Scientist: The target is a YCII-related domain-containing protein from Fonsecaea: MATAPPQKSEWLIVVHDLPDTADRRRELLPKHGEDRKNDPAGFWVFGGALLDEPALAGKPISMTGSCMLAYAESKEEILERLERDVLVTGKVWDWEKLQVYPFWRPARPSI

The starting binder is a nanobody, numbered sequentially along its chain: EVQLVESGGGLVQAGGSLRLSCVASGITLEDSWNAWYRQPPGNERDWVATIYDGSTNYADSVKGRFTVSRDNAKNTLYLQMNSLEPEDTATYYCWDNVESIWGQGTLVTVSS

This is the structural model for those sequences.
């Protein structure tokens, strides 16, 4: 295995925000999105916000965390990218409780 | 090409009102989180209001005075600003979460 070339797989990432960070998250979210847009093509499969309640018309929305699916060679690659994210350096994401899981999707789009 | 274009800024006296518009092309605003931010002169860009599928949130400094809305048929985001104060002077930007893009900004100047 030490001689095999690295291969990419999918990784599910779940992270909750630290307490009382909703305003800071809103201020940093555009920079976070810009940085994600400039990451290598294909690295981010999807991403979204965790909410305290389902998003329904006419009700306020409160983001409480993030969920992402990444396509990467290792957990270490994921951690290296996440630790420099503005939501980590800006103390929005609870880094110590970050969850990263290898992930497999049984039904994948052909393209 | 994806673009957001703000308009409606200008000079207004304290207590007055303005309505800002942000017309989107190349994306559908209905499928996204949209927001207004503002950058006061010499300061960082601050969040003002967010809309997603009819749900809205506001910064404490603008609650009760500003209203964000969206016309999905016109693919346009609006910010109705009432009871304007000199502290509301800023360049106002619209933002789309899905594409992570900004408009060019529209300047609002509130004189006392």
């Amino acid at each position: 295995m030490a001689t095999a070339p690295p291969q990419k797989s999918e990784w599910l990432i779940v992270v909750h925000d630290l307490p009382d960070t909703a305003d800071r998250r809103r201020e940093l979210l555009p920079k976070h999105g810009e940085d994600r847009k400039n990451d290598p093509a294909g690295f981010w499969v999807f991403g979204g916000a965790l909410l305290d309640e389902p998003a329904l018309a006419g009700k306020p929305i409160s983001m409480t965390g993030s969920c992402m699916l990444a396509y990467a060679e290792s957990k270490e690659e994921i951690l290296e990218r996440l630790e420099r994210d503005v939501l980590v350096t800006g103390k929005v994401w609870d880094w110590e409780k970050l969850q990263v899981y290898p992930f497999w999707r049984p039904a994948r789009p052909s393209i | 090409e994806v673009q957001l274009v703000e308009s409606g800024g200008g000079l207004v006296q304290a207590g007055g009102s303005l309505r800002l518009s942000c017309v989107a092309s190349g994306i559908t605003l209905e499928d996204s989180w949209n927001a207004w931010y503002r950058q006061p002169p010499g300061n960082e860009r601050d969040w003002v209001a967010t809309i997603y599928d009819g749900s809205t949130n506001y910064a404490d400094s603008v609650k009760g005075r500003f209203t964000v809305s969206r016309d999905n048929a016109k693919n346009t985001l609006y910010l109705q600003m009432n009871s304007l104060e000199p502290e509301d002077t800023a360049t106002y930007y619209c933002w789309d979460n899905v594409e992570s893009i900004w408009g060019q900004g529209t300047l609002v100047t509130v004189s006392s």

Where do they meet?

Colleague: On a helical stretch of the target, from about R26 to K37, and a loop region from A55 to M63. The binder's framework residues Y37, W47 and W102 and its CDR3 face the helical stretch, while CDR2 and CDR1's W33 face the loop. Every structure and effect here is computed, and none is measured. Each design is compared with the best so far, the reference.

Scientist: Take Y52T+S55V+S100D. In CDR2, Y52 touches target A55, while S55 rests on target I61 and hydrogen-bonds to the backbone of L56 and K59. In CDR3, S100 bonds to the backbone of target G33. Stronger or weaker?

Colleague: Predicted weaker, with no reliable placement on the target. Valine cannot replace serine's side-chain hydrogen bonds, but no single mutation can be blamed.

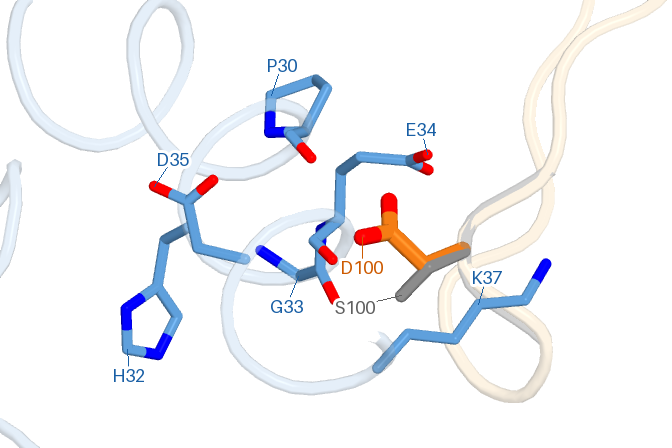
S100D overlaid on the earlier pose near target G33, E34 and K37, with the old side chain gray, the new orange and target residues blue. Throughout, dashed lines are the polar contacts of just the one model drawn; the text follows the consensus of the predictions, so the two can differ.

Scientist: Is S100K, replacing that serine against target G33, bad news for binding?

Colleague: Yes, in the prediction, and the pose becomes uncertain. Lysine may be too long for this close approach to the helix, and its charge may disagree with target R36 and K37.

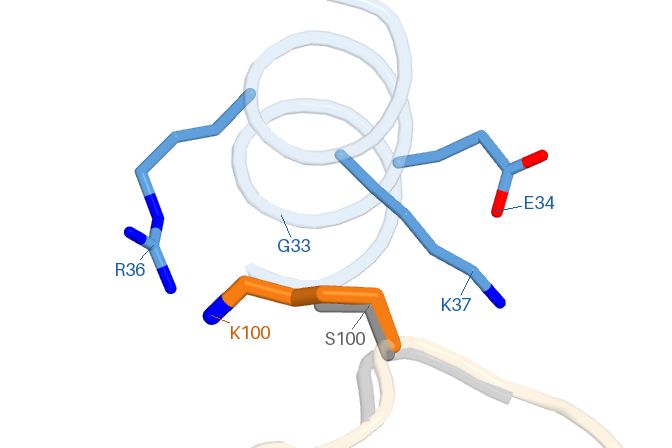
S100K overlaid on the earlier pose near target G33, R36 and K37.

Scientist: S55D replaces the serine bonded to target L56 and K59. Tighter or looser?

Colleague: Looser, as modelled, with no trustworthy pose. Aspartate cannot donate a hydrogen bond as serine does, which may matter in this arrangement of the loop.

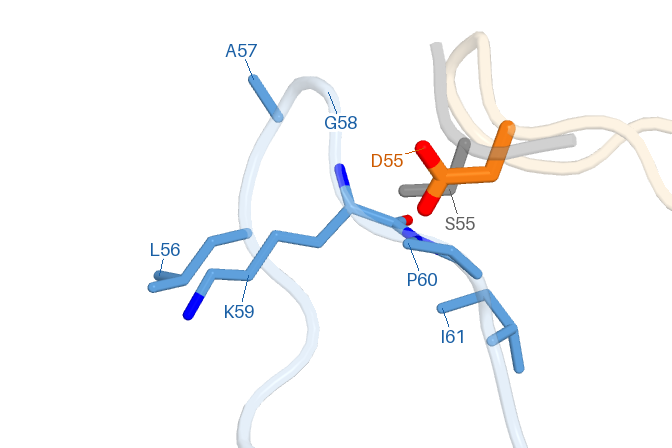
S55D beside target L56, K59 and I61.

Scientist: CDR2's N57 touches target P60 and I61 and bonds to the I61 backbone. Is N57F stronger or weaker?

Colleague: Predicted weaker, and its position is unresolved. The ring adds bulk and cannot make that hydrogen bond, and either could be the cause.

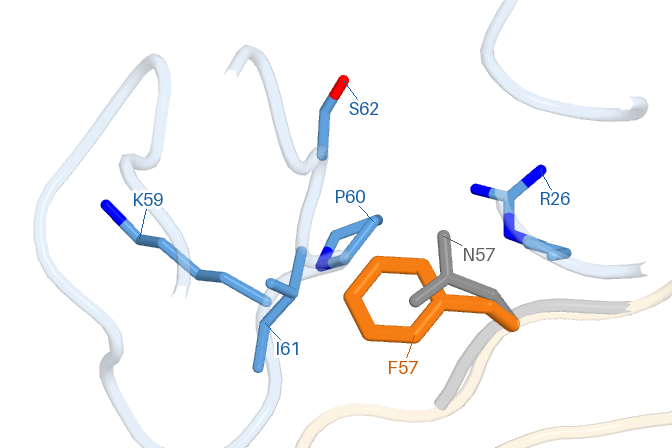
N57F overlaid on the earlier pose near target R26, P60 and I61.

Scientist: S55D+S100T changes the serines at target K59 and G33 together. Bad news?

Colleague: Yes, by the prediction, again without a dependable pose. S55D already loses on this reference, so we learn little about threonine.

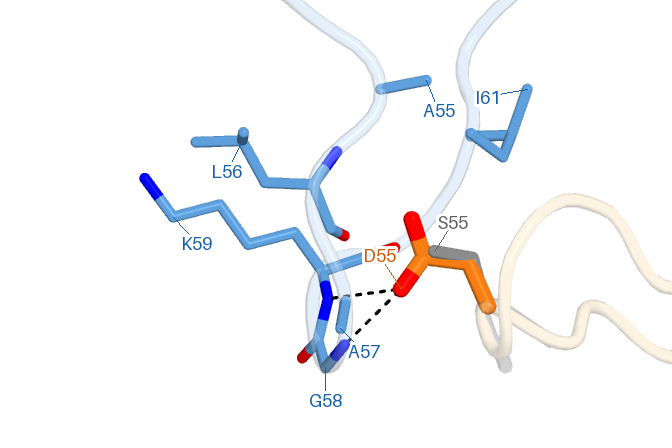
S55D, from S55D+S100T, near target L56, K59 and I61.

Scientist: S55I+N57Q changes two residues that bond to the target loop's backbone and touch I61. Tighter or looser?

Colleague: It is expected to be looser, and no clear complex emerges. Isoleucine lacks a polar group and glutamine holds its amide farther out, so either might disturb those bonds.

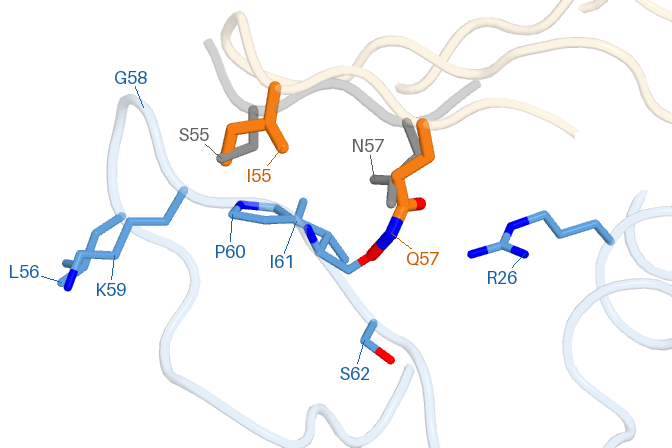
S55I+N57Q near target L56, K59, P60 and I61.

Scientist: In CDR2, Y52 lies on target A55 and D53 only grazes target A57. Is Y52I+D53E stronger or weaker?

Colleague: Predicted stronger, so it becomes the reference. I52 touches target A55 and I61, and E53 reaches A55. Binder W33 trades target L51 and I61 for L29, and S100 gains a backbone bond to target K37. A compact hydrophobic residue may nest better against the loop, though the two mutations cannot be separated.

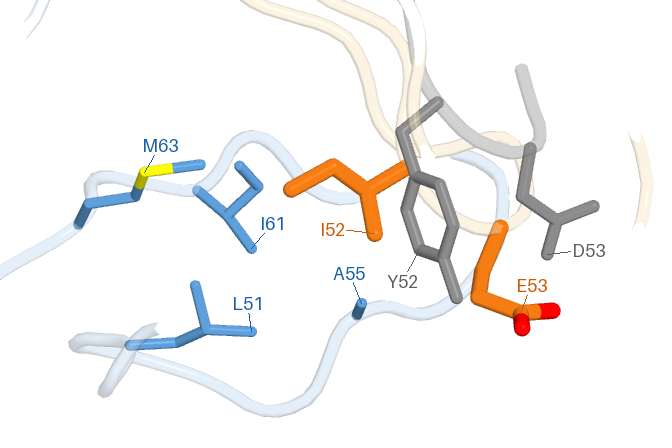
Y52I+D53E near target L51, A55, I61 and M63.

Scientist: On this reference, S55 bonds to the backbone of target K59 and touches I61. Is S55D bad news here?

Colleague: Yes, the predicted loss is large, and no convincing pose remains. This arrangement also seems to rely on the serine hydroxyl.

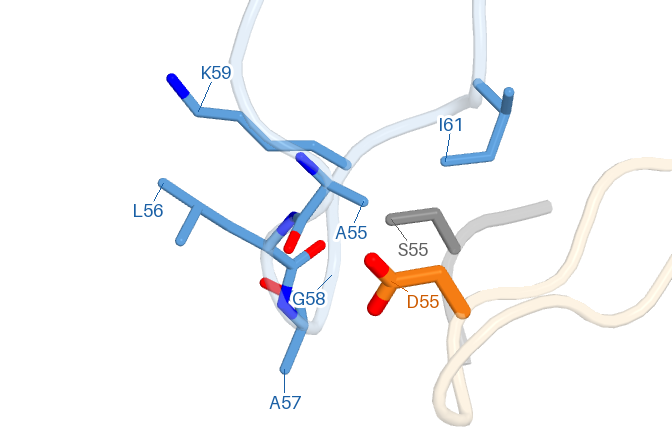
S55D near target A55, K59 and I61.

Scientist: CDR3's N97 just brushes target R36. Is N97W tighter or looser?

Colleague: Modelled as tighter, and it is carried forward. W97 lies against target L29, H32, G33 and R36, with a backbone hydrogen bond to R36. The broad ring probably covers helix surface that asparagine leaves bare. Binder S100 loses its bond to target K37, while binder D46 is no longer close to the like-charged target E27.

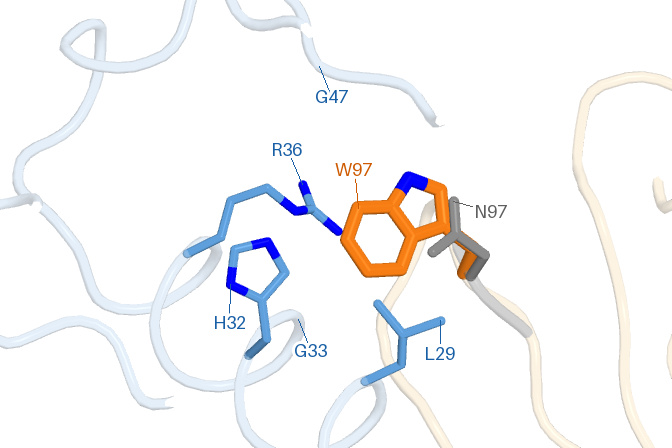
N97W beside target L29, H32, G33 and R36.

Scientist: Now D31G+W33Y+S55D. In CDR1, D31 has no lasting contact and W33 touches target L29 and M63. S55 touches target A55 and I61 and bonds to the K59 backbone. Stronger or weaker?

Colleague: Predicted stronger, making this the reference, and the pose shifts. G31 stays clear of the target, Y33 keeps L29 and M63, and D55 meets P60 and I61, bonding to the I61 backbone. Binder W47 gains contact with target E27, although D46 comes near that charge again and N57 loses its bond to I61. The shift may give aspartate a backbone NH to accept a bond from, which would explain its different fate here. No mutation earns the credit alone.

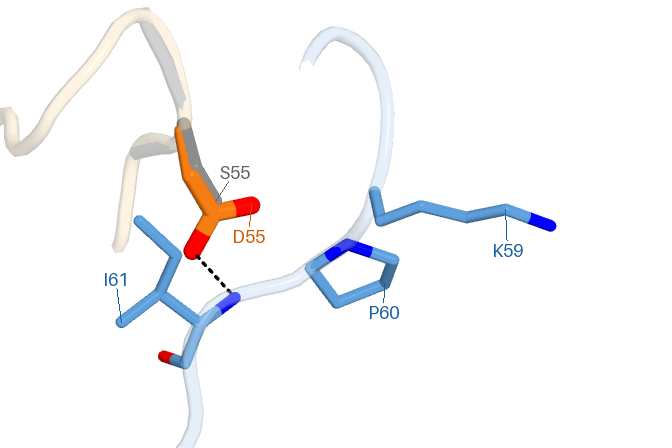
S55D near target K59, P60 and I61, with the old binder overlaid on the new pose.

Scientist: S100 now touches target G33 and K37, bonding to the E34 backbone and, through its own backbone, to K37. Is S100N bad news?

Colleague: Yes, very bad for predicted binding. N100 keeps the contacts with G33 and K37 but bonds to the backbone of G33 instead of E34. Serine's short reach may fit better, though so small a change hardly explains so large a drop.

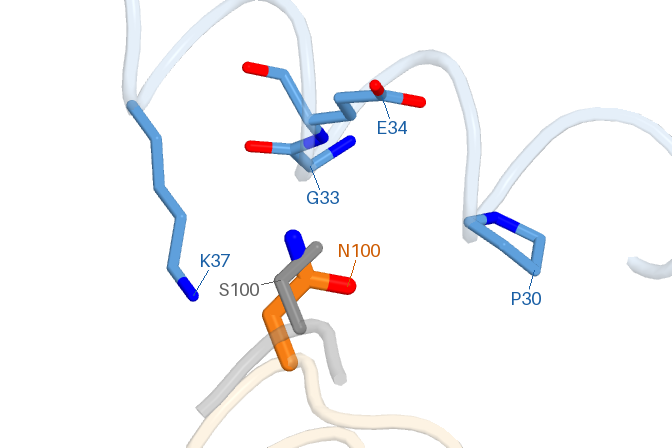
S100N beside target G33, E34 and K37.

Scientist: D55I replaces the aspartate that touches target P60 and bonds to I61. Tighter or looser?

Colleague: Much looser, as computed. I55 touches target K59, P60 and I61, but the hydrogen bond is gone. Hydrophobic contact apparently cannot replace it, even with binder D60 no longer near the like-charged target D23.

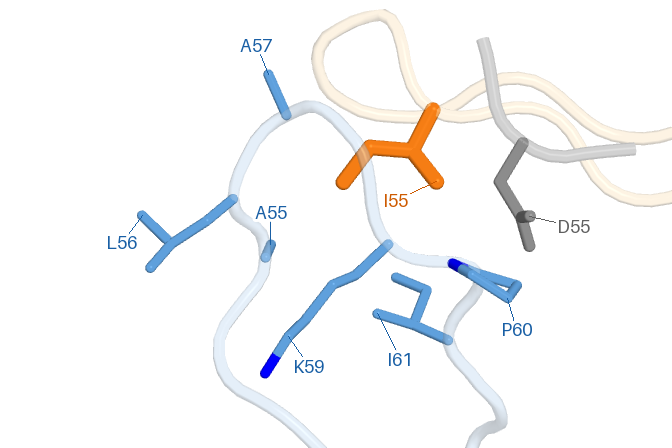
D55I beside target K59, P60 and I61.

Scientist: E53 now touches target I61, D55 bonds to its backbone, and S100 bonds to the target helix. Is E53D+D55E+S100A stronger or weaker?

Colleague: Predicted far weaker, with no settled pose. The acids keep their charge but change reach, and alanine lacks serine's hydroxyl. Any of these could be responsible.

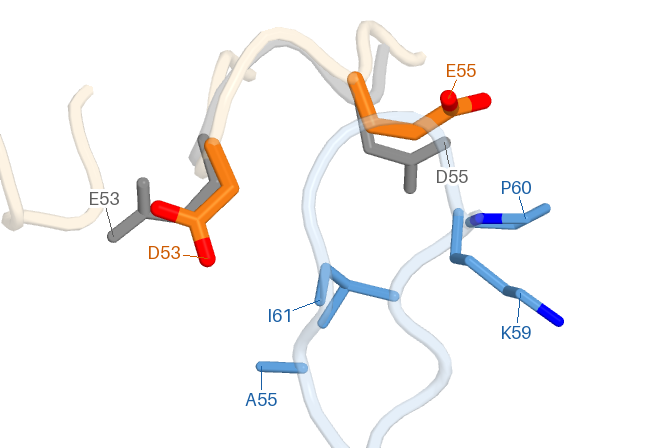
E53D+D55E near target A55, K59, P60 and I61.

Scientist: CDR2's T50 scarcely reaches target R26, while D55 holds target I61 and S100 holds E34 and K37. Is T50Y+D55S+S100N bad news?

Colleague: Yes, predicted binding falls. Y50 touches target R26 and I61, bonding to the I61 backbone, and S55 bonds to the backbone of K59 and I61, but N100 makes no hydrogen bond. The drop is smaller than with S100N alone, so the CDR2 changes may partly compensate.

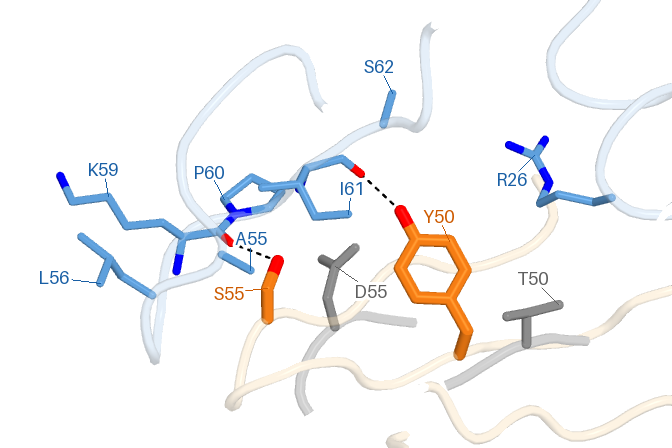
T50Y+D55S near target R26, K59 and I61.

Scientist: Y33 sits on target L29 and M63, and T50 is at the edge of target R26. Is Y33R+T50S tighter or looser?

Colleague: Far looser in the prediction, and the binder cannot be placed reliably. Arginine probably suits that hydrophobic patch poorly, especially near target R26, though T50S may contribute.

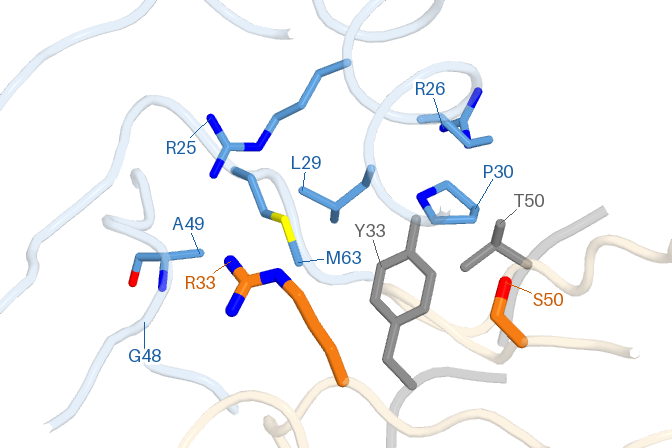
Y33R+T50S near target R26, L29 and M63.

Scientist: CDR3's E99 bonds to target K37 through its own backbone. Is E99P stronger or weaker?

Colleague: Predicted much weaker, with the pose in doubt. Proline restricts the backbone and has no NH, so it may distort the turn carrying S100. It also removes a negative charge.

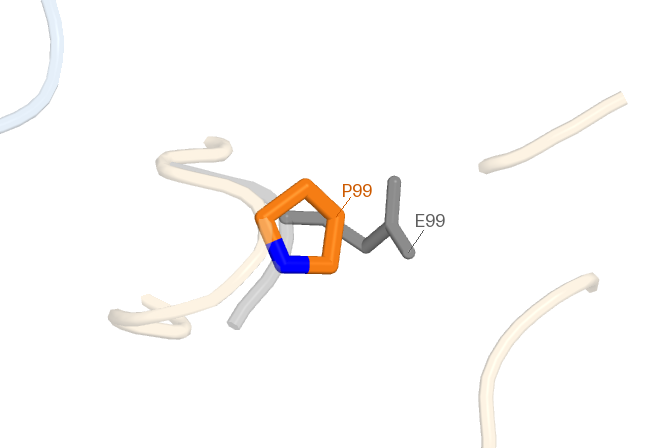
E99P overlaid on the earlier pose, with no target residue close enough to draw.

Scientist: Y33 covers target L29 and M63, D55 bonds to target I61, and CDR3's W95 lies on target L29 and P30. Is Y33K+D55I+W95M bad news?

Colleague: Yes, the computed loss is large, and no credible pose results. D55I is already costly alone. Removing both rings from target L29 plausibly hurts too, but that is not isolated.

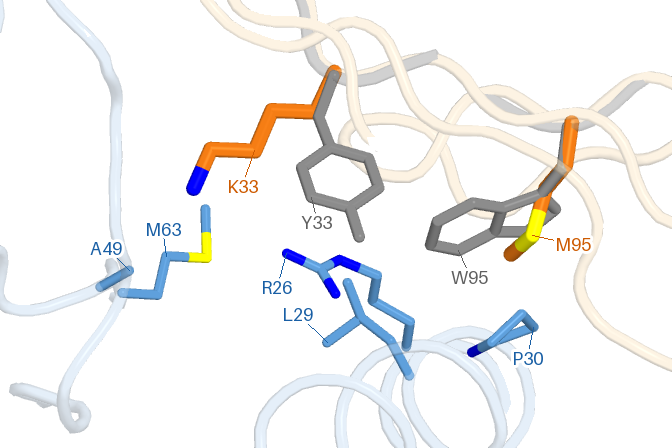
Y33K+W95M overlaid on the earlier pose near target L29, P30 and M63.

Scientist: Which design is best overall?

Colleague: The one carrying D31G+W33Y+Y52I+D53E+S55D+N97W: EVQLVESGGGLVQAGGSLRLSCVASGITLEGSYNAWYRQPPGNERDWVATIIEGDTNYADSVKGRFTVSRDNAKNTLYLQMNSLEPEDTATYYCWDWVESIWGQGTLVTVSS

It is predicted to bind far better than the start, and its modelled interface is moderately confident.

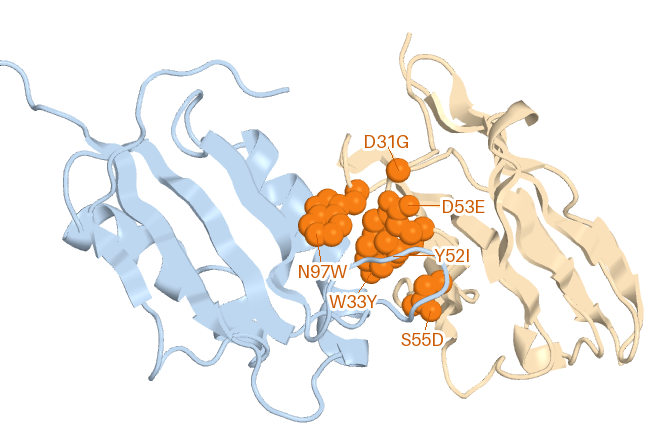
The final complex, with the target pale blue, the binder pale orange and side chains that differ from the start as orange spheres.

Scientist: So what does this target want from a binder?

Colleague: The predictions favor aromatic cover for target L29, P30 and M63. Binder Y33 and W97 meet L29 and M63 in the final pose, W95 meets L29 and P30, and Y37 and W102 also lie on P30. Of these, only W97 is shown to help by a single mutation. Binder W47 and N57 flank target R26.

At the target loop, they favor I52 and E53 against I61, plus a short polar residue at binder position 55 that can bond to the backbone: serine in the earlier pose, aspartate in the shifted one. Near target G33 to K37, they favor the small S100 and an unchanged E99 beside it.

They argue against lysine or asparagine at binder position 100, proline at 99, isoleucine at 55 and, in the starting pose, phenylalanine at 57. Positive charge at 33 also looks unfavorable, though it appears only alongside other mutations.